Designing a nanobody against the toxin RelE

The binder covered a stretch of β-sheet on RelE, an addiction module toxin from Massilimicrobiota. The strands there carried both hydrophobic and acidic side chains, and were bordered by helical segments and a loop bearing tyrosine and histidine.

Target sequence: MYNIKYNESIFIFAQENHIVISDILEHIKDNIEKFPYMYPLYNRHGVSNKNCRVVKIPNRNLEILYIIFEDNKIVVIEDIAYLNSSVKLK

Starting nanobody: QVQLQESGGGLVQAGGSLRLSCTTSGFTDGILDMSWFRQAPGEEREFVGRIGLFLDTTRYADSVKGRFTISRDNAKNTFYLQMNSLKTEDTAVYYCAARDLRSPPFYWGQGTQVTVSS

The predicted pose of the binder on its target:
Amino acid sequence: MYNIKYNESIFIFAQENHIVISDILEHIKDNIEKFPYMYPLYNRHGVSNKNCRVVKIPNRNLEILYIIFEDNKIVVIEDIAYLNSSVKLK
Amino acid sequence: QVQLQESGGGLVQAGGSLRLSCTTSGFTDGILDMSWFRQAPGEEREFVGRIGLFLDTTRYADSVKGRFTISRDNAKNTFYLQMNSLKTEDTAVYYCAARDLRSPPFYWGQGTQVTVSS
């Protein structure tokens, strides 16, 4: 099994947007500690790396990035954003 | 091999604007995120803002929200901190810091001085 860690950005996003995401995080954690490669590859901005994964949750309008560090059997849930209102670069 | 170089610091009057740049090199696996920090004399280093490059997210410290904006130019491997409505309390050495996919620690620039006079 993989050890799951969270970047603080996940919790800050939930707090700033006044949403509850603990149910989503628990579900994702239960899946990825056994099957870290089950969710789709991240493939934006020219990045293609089997260890970079995105979970899309359309009914909640959310997407979540996680990164697999296979050498240490660690998965870090790194970032979260709205699907339809992704922050534009300024 | 990994390098970050800040530029654009200087002296500016209160109410003015300044844009800092952070030029990056040596990130072979890509940059996960980039952050700006600042440190005034005798103070601890303070978070200013972050841009997450995979999902295009931004986050700012409350003290700078609405006044500061982080952006990037991928073609130039450069990140920017646009600072508007500057106050004397914004006086500090500003640092950029980045994480890559292979290494959890931040890579740090050398810093650039910003001085806001009243």

Every structure and outcome here was predicted by a computational model, and none was tested experimentally. Residues are numbered sequentially along each chain, not by an antibody scheme. Each round mutated the working design, the best binder so far, and only predicted improvements were carried forward.

1. L53Q/F54L changed CDR2. L53 had grazed target Y42 and H45, while F54 lay against target Y42, V47, C52 and L65. The effect on binding was a probable impairment. L54 kept a backbone hydrogen bond to target Y42 but no longer reached V47 or C52, though the cost could not be assigned to either mutation alone.

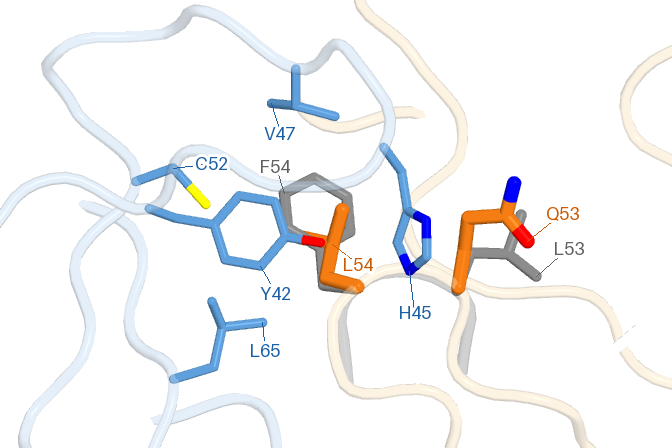
F54L/L53Q near target Y42, H45, V47, C52 and L65, with old side chains gray, new ones orange and target residues blue. Each close-up shows one of several predicted models, with close polar atoms joined by dashes; the text follows the consensus of the predictions, so the two can differ.

2. F54L/T58L/R99L combined the same leucine with changes at T58, which had no steady contact, and R99, which formed a salt bridge with target E78. My read was probably no real difference in affinity. L58 met target V87 and L99 met target F69, so new hydrophobic contacts may have offset the lost ring and salt bridge.

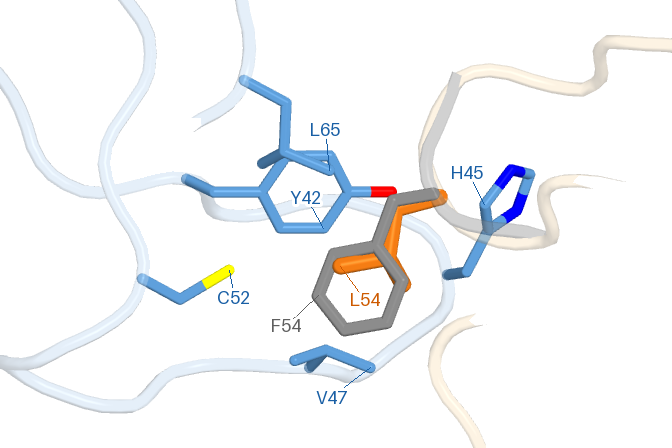
F54L beside target Y42, H45, V47, C52 and L65.

3. L55Y/D56W/T58P altered CDR2 again. L55 had nestled among target E63, L65, D79, I80 and A81, and D56 had hydrogen-bonded to target H45 and touched L89. The predicted hold was far looser. The variant could not be placed reliably; the bulky rings may not have fitted, or proline may have distorted the backbone.

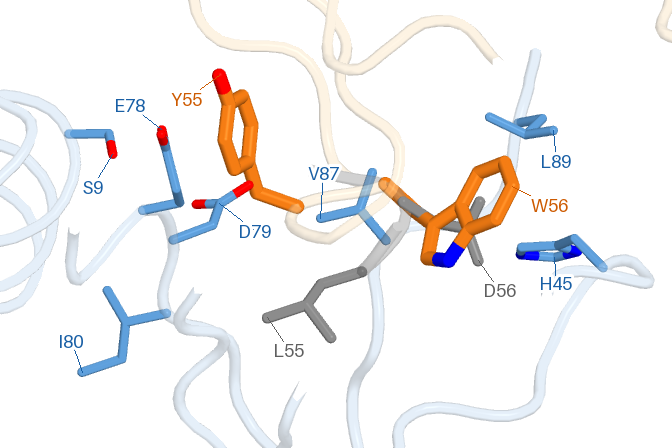
L55Y/D56W laid onto the earlier design's pose, near target H45, D79, I80 and L89.

4. R99N/F106Y, in CDR3, replaced the partner of target E78 and a phenylalanine without steady contact. This was likely a better binder, and it became the working design. Both new residues only brushed the target, which explained little. Elsewhere, binder F47 settled against target I12 and binder R50 hydrogen-bonded to target S9, perhaps reflecting better seating on the helix.

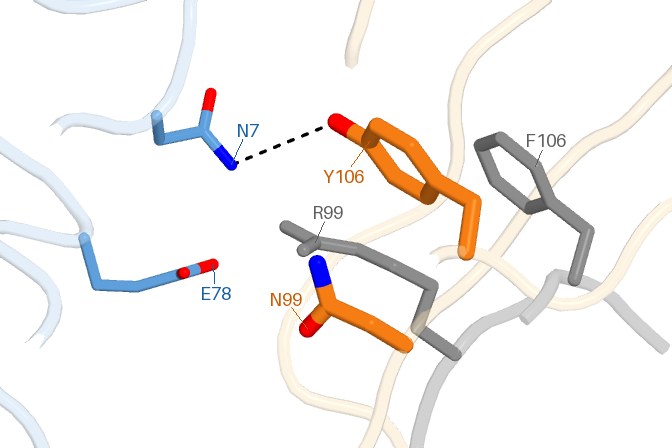
R99N/F106Y beside target N7 and E78.

5. G30S/L32I/N99R changed CDR1 and restored the arginine. G30 had no steady contact, L32 rested on target I67 and E78, and N99 skimmed target N7 and E78. The result was a probable improvement, and all three were kept. I32 held the same partners, S30 stayed clear, and R99 regained its salt bridge. That bridge may have helped, as may new contacts from binder R59 and P104 to target S9 and N72, respectively.

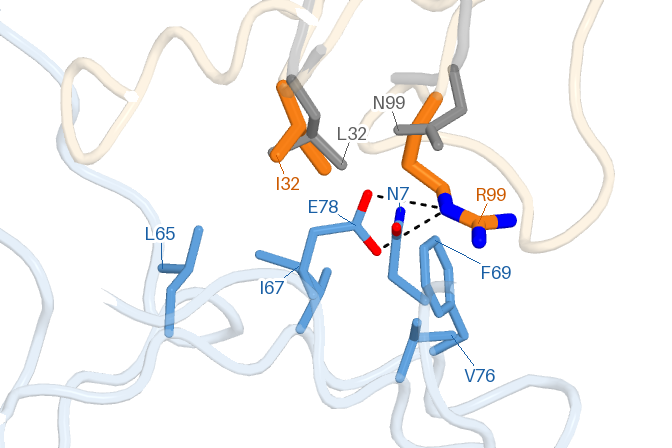
L32I/N99R near target I67, F69 and E78.

6. L53Q/D56G replaced the leucine grazing target Y42 and H45 and the aspartate bonded to H45. I read this as probably a large loss in affinity. The hydrogen bond vanished, the pose shifted, and binder F47 and R59 lost contacts with the target helix. The aspartate may have steadied CDR2, although L53Q, also present in round 1, remained a suspect.

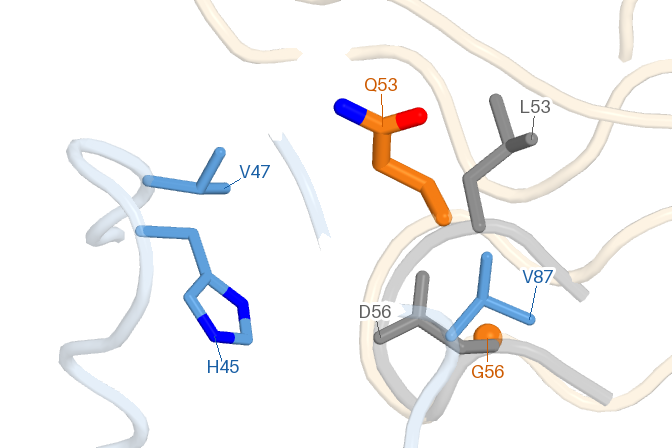
L53Q/D56G near target H45, V47 and V87.

7. L101W/S103W enlarged two CDR3 residues. L101 had leaned on target C52 and I67, and S103 had just reached target F69. The modelled grip was much looser. W101 kept those partners and added target N49, while binder P104 left target N72. Two tryptophans may have crowded the loop, but the contacts hardly explained so large a drop.

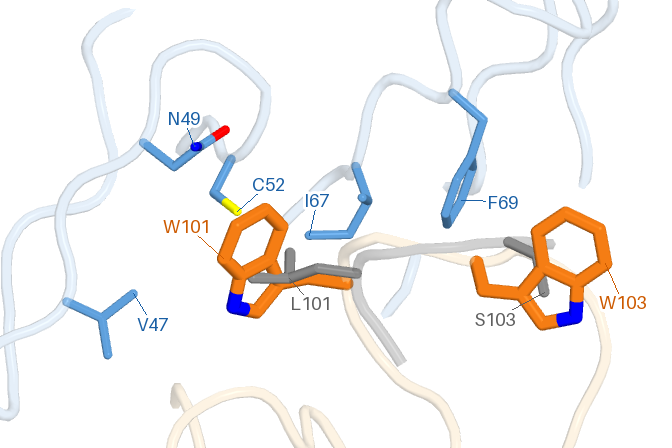
L101W/S103W near target N49, C52, I67 and F69.

8. L55E/R59G/S103D changed the leucine on the sheet, the serine near target F69, and R59, which linked target S9, I12 and F13 with D79 and I80. This was likely a far poorer binder, and no dependable pose emerged. Adding acids while removing an arginine plausibly caused repulsion from target E63 and D79.

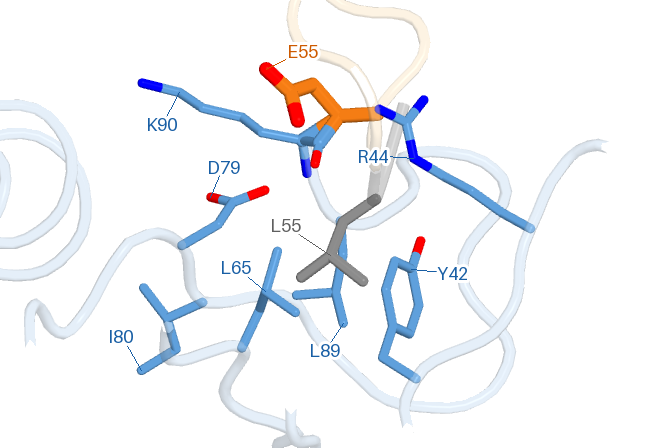
L55E near target Y42, R44, L65, D79 and I80.

9. R102S/P105Y replaced a CDR3 arginine that skimmed target F69 and a proline with no steady partner. The effect was a probable improvement, and both were carried forward. S102 and Y105 touched the target only lightly, but binder I32, F54 and P104 gained packing against target F69, I67 and I74, respectively. The benefit may therefore have been indirect, through a better fit of neighboring hydrophobic residues.

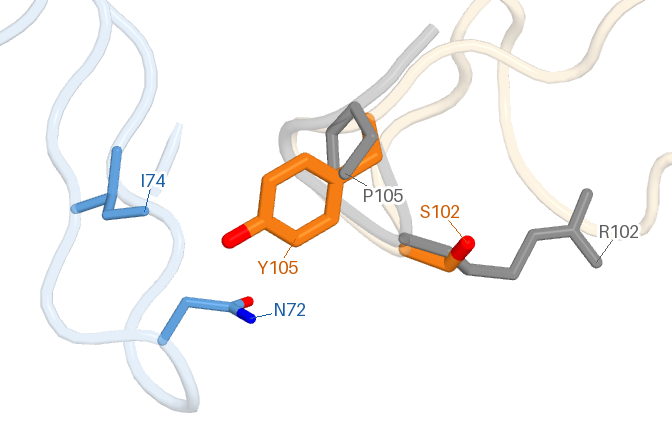
R102S/P105Y beside target N72 and I74.

10. I32K/F54N put polar groups where I32 met target I67 and F69, and where F54 met target Y42, V47, C52, L65 and I67. My read was probably a steep fall in affinity. K32 formed a salt bridge with target E78, but N54 kept only target Y42 and L65. The new charge pair apparently could not repay the lost hydrophobic burial.

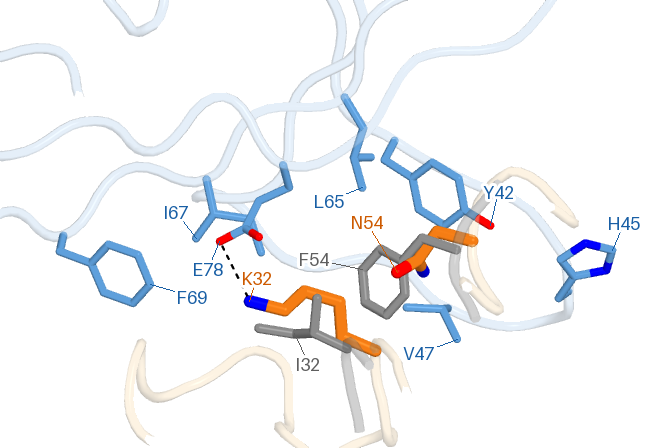
F54N/I32K near target Y42, L65, I67, F69 and E78.

11. L55G/S103G/Y105G removed the leucine on the sheet and two side chains lightly touching target F69, N72 and I74. This left the predicted hold far looser. G55 only grazed target V87, K88 and L89, and binder F54 and D56 lost their hydrogen bonds to the target loop. L55 may have anchored CDR2, though three glycines could also have made the loops too flexible.

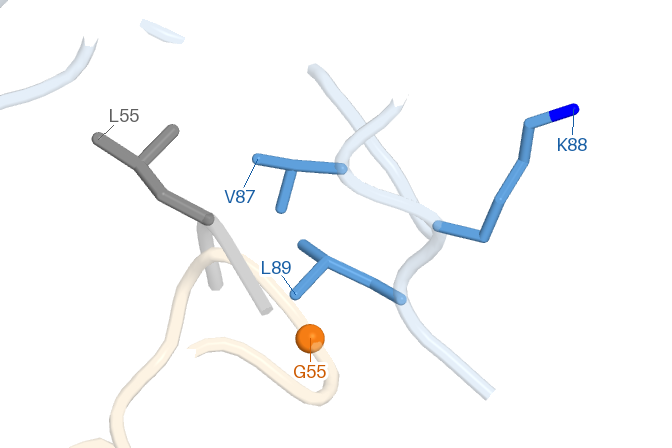
L55G near target V87, K88 and L89, with the old binder laid onto the new pose.

12. R50T/L53H changed the leucine near target H45 and an arginine that touched target N7, hydrogen-bonded to S9 and paired with D79. The variant was likely a much poorer binder. T50 made no steady contact and H53 merely brushed target H45, suggesting that a short, neutral side chain could not replace arginine's reach and charge.

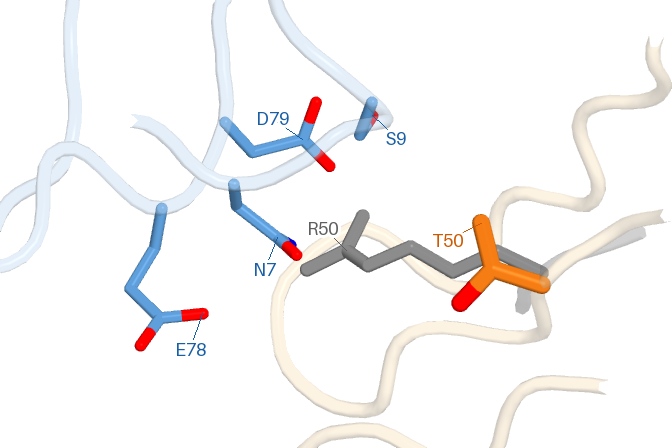
R50T near target N7, S9, E78 and D79.

13. R50Y/T57Y replaced two partners of target D79, one salt-bridged and one hydrogen-bonded. The outcome was a probable severe impairment. Y50 touched target S9 and hydrogen-bonded to E78, while Y57 lay on target V87. Neither engaged target D79, which may explain why the new contacts fell short.

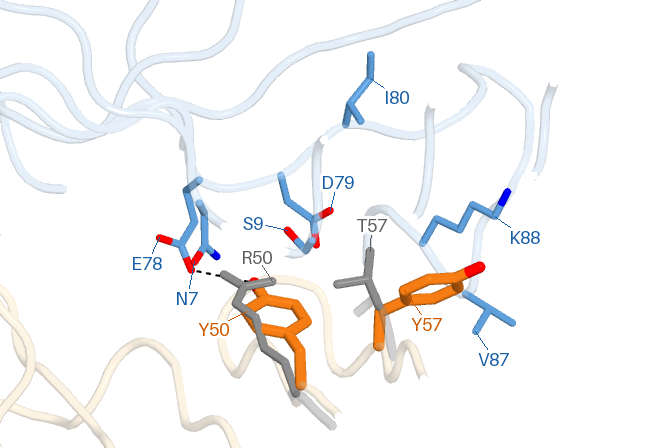
R50Y/T57Y near target S9, E78, D79 and V87.

14. I32Y/T57K/S103V altered the isoleucine on target I67 and F69, the threonine bonded to target D79, and the serine near target F69. I read this as probably a large affinity loss. Y32 hydrogen-bonded to target E78, but K57 found no steady partner and binder F54 left target Y42. Positive charge alone seemed no substitute for a well-placed threonine, and the tyrosine may have displaced its neighbors.

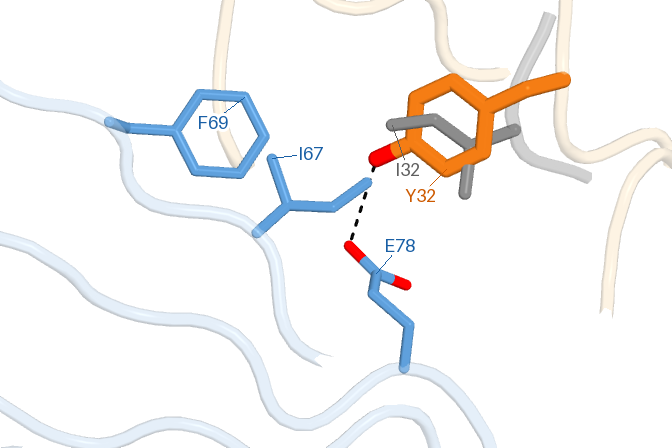
I32Y beside target I67, F69 and E78.

15. L55K/R99S/S103Y changed the leucine on the sheet, the arginine paired with target E78, and the serine near target F69. The computed hold was again far looser. K55 formed a salt bridge with target E63 and bonded to the backbone of target Y82, but abandoned leucine's other partners. S99 and Y103 made only glancing contact. Lost packing probably outweighed the new polar bonds.

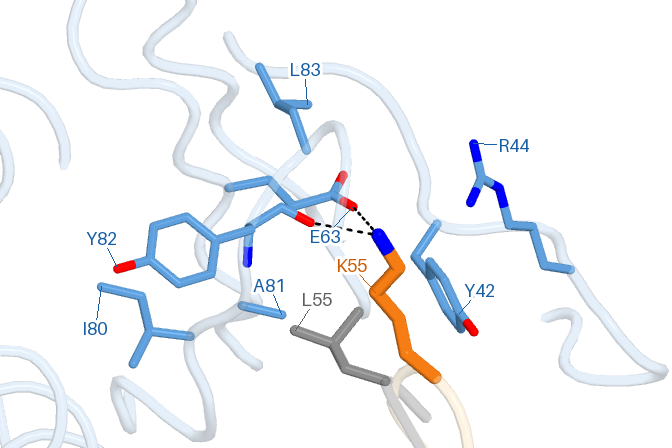
L55K near target E63, I80, A81 and Y82.

16. D33S/F54L trimmed the ring on the hydrophobic patch and replaced an aspartate that hydrogen-bonded to target N7 but sat near the like-charged target E78. This was likely on par with the working design, which was retained. L54 kept only target Y42 and L65, and S33 grazed target E78. Relief of repulsion may have balanced the lost contacts.

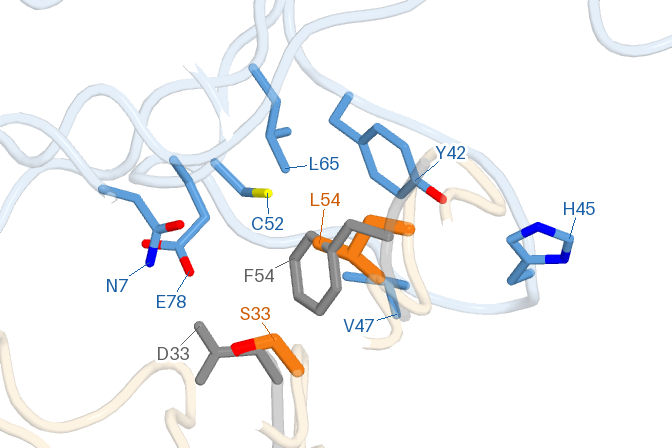
F54L/D33S near target N7, Y42, L65 and E78.

17. I32R/S103D put charges in place of the isoleucine on target I67 and F69 and the serine near F69. It was a probable wash, and was not kept. R32 preserved both contacts and added a salt bridge to target E78, while D103 stayed peripheral. Binder F54 lost target C52 and I67, perhaps cancelling any gain.

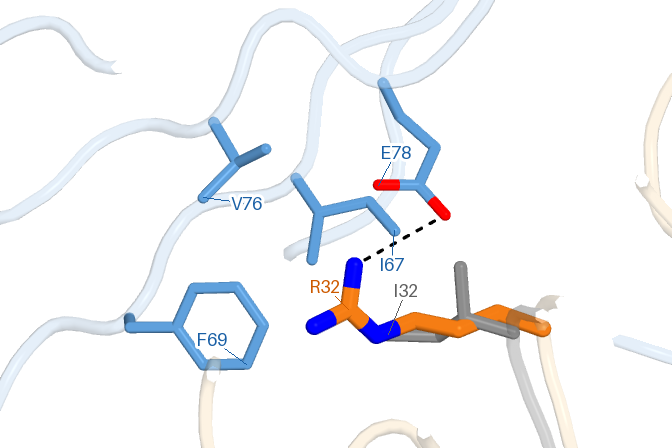
I32R beside target I67, F69, V76 and E78.

The best design came from round 9 and was predicted to bind far better than the start. It carried G30S/L32I/R102S/P105Y/F106Y, with position 99 back at arginine.

Final sequence: QVQLQESGGGLVQAGGSLRLSCTTSGFTDSIIDMSWFRQAPGEEREFVGRIGLFLDTTRYADSVKGRFTISRDNAKNTFYLQMNSLKTEDTAVYYCAARDLSSPYYYWGQGTQVTVSS

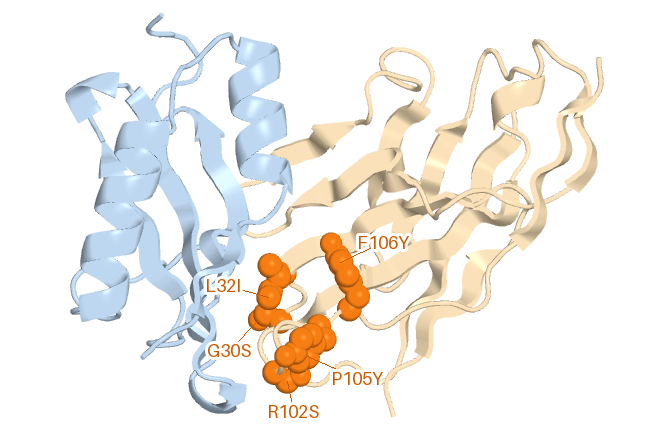
The final complex, with the target pale blue, the binder pale orange and side chains that differ from the start as orange spheres.

The predictions favored an interface built around CDR2. On the target's hydrophobic sheet and adjoining loop, they favored leucine at binder position 55 and phenylalanine at 54, where leucine was tolerated in some combinations. Binder I32, L101 and P104 extended this cover across target I67, F69 and I74, and arginine also served at 32 in one pairing. The preferred polar arrangement placed binder R50, T57 and R59 around target D79, with binder D56 at target H45. Binder R99 paired with target E78 but appeared replaceable, and framework residues F47 and K65 met the target helix.

Predicted gains came with changes to CDR1 and CDR3 that left this core intact. The predictions disfavored variants that put glycine, tyrosine or a charge at binder position 55, removed partners of target D79 or H45, or placed tryptophans at binder positions 101 and 103. Because mutations always came in groups, these preferences for single positions remained inferences.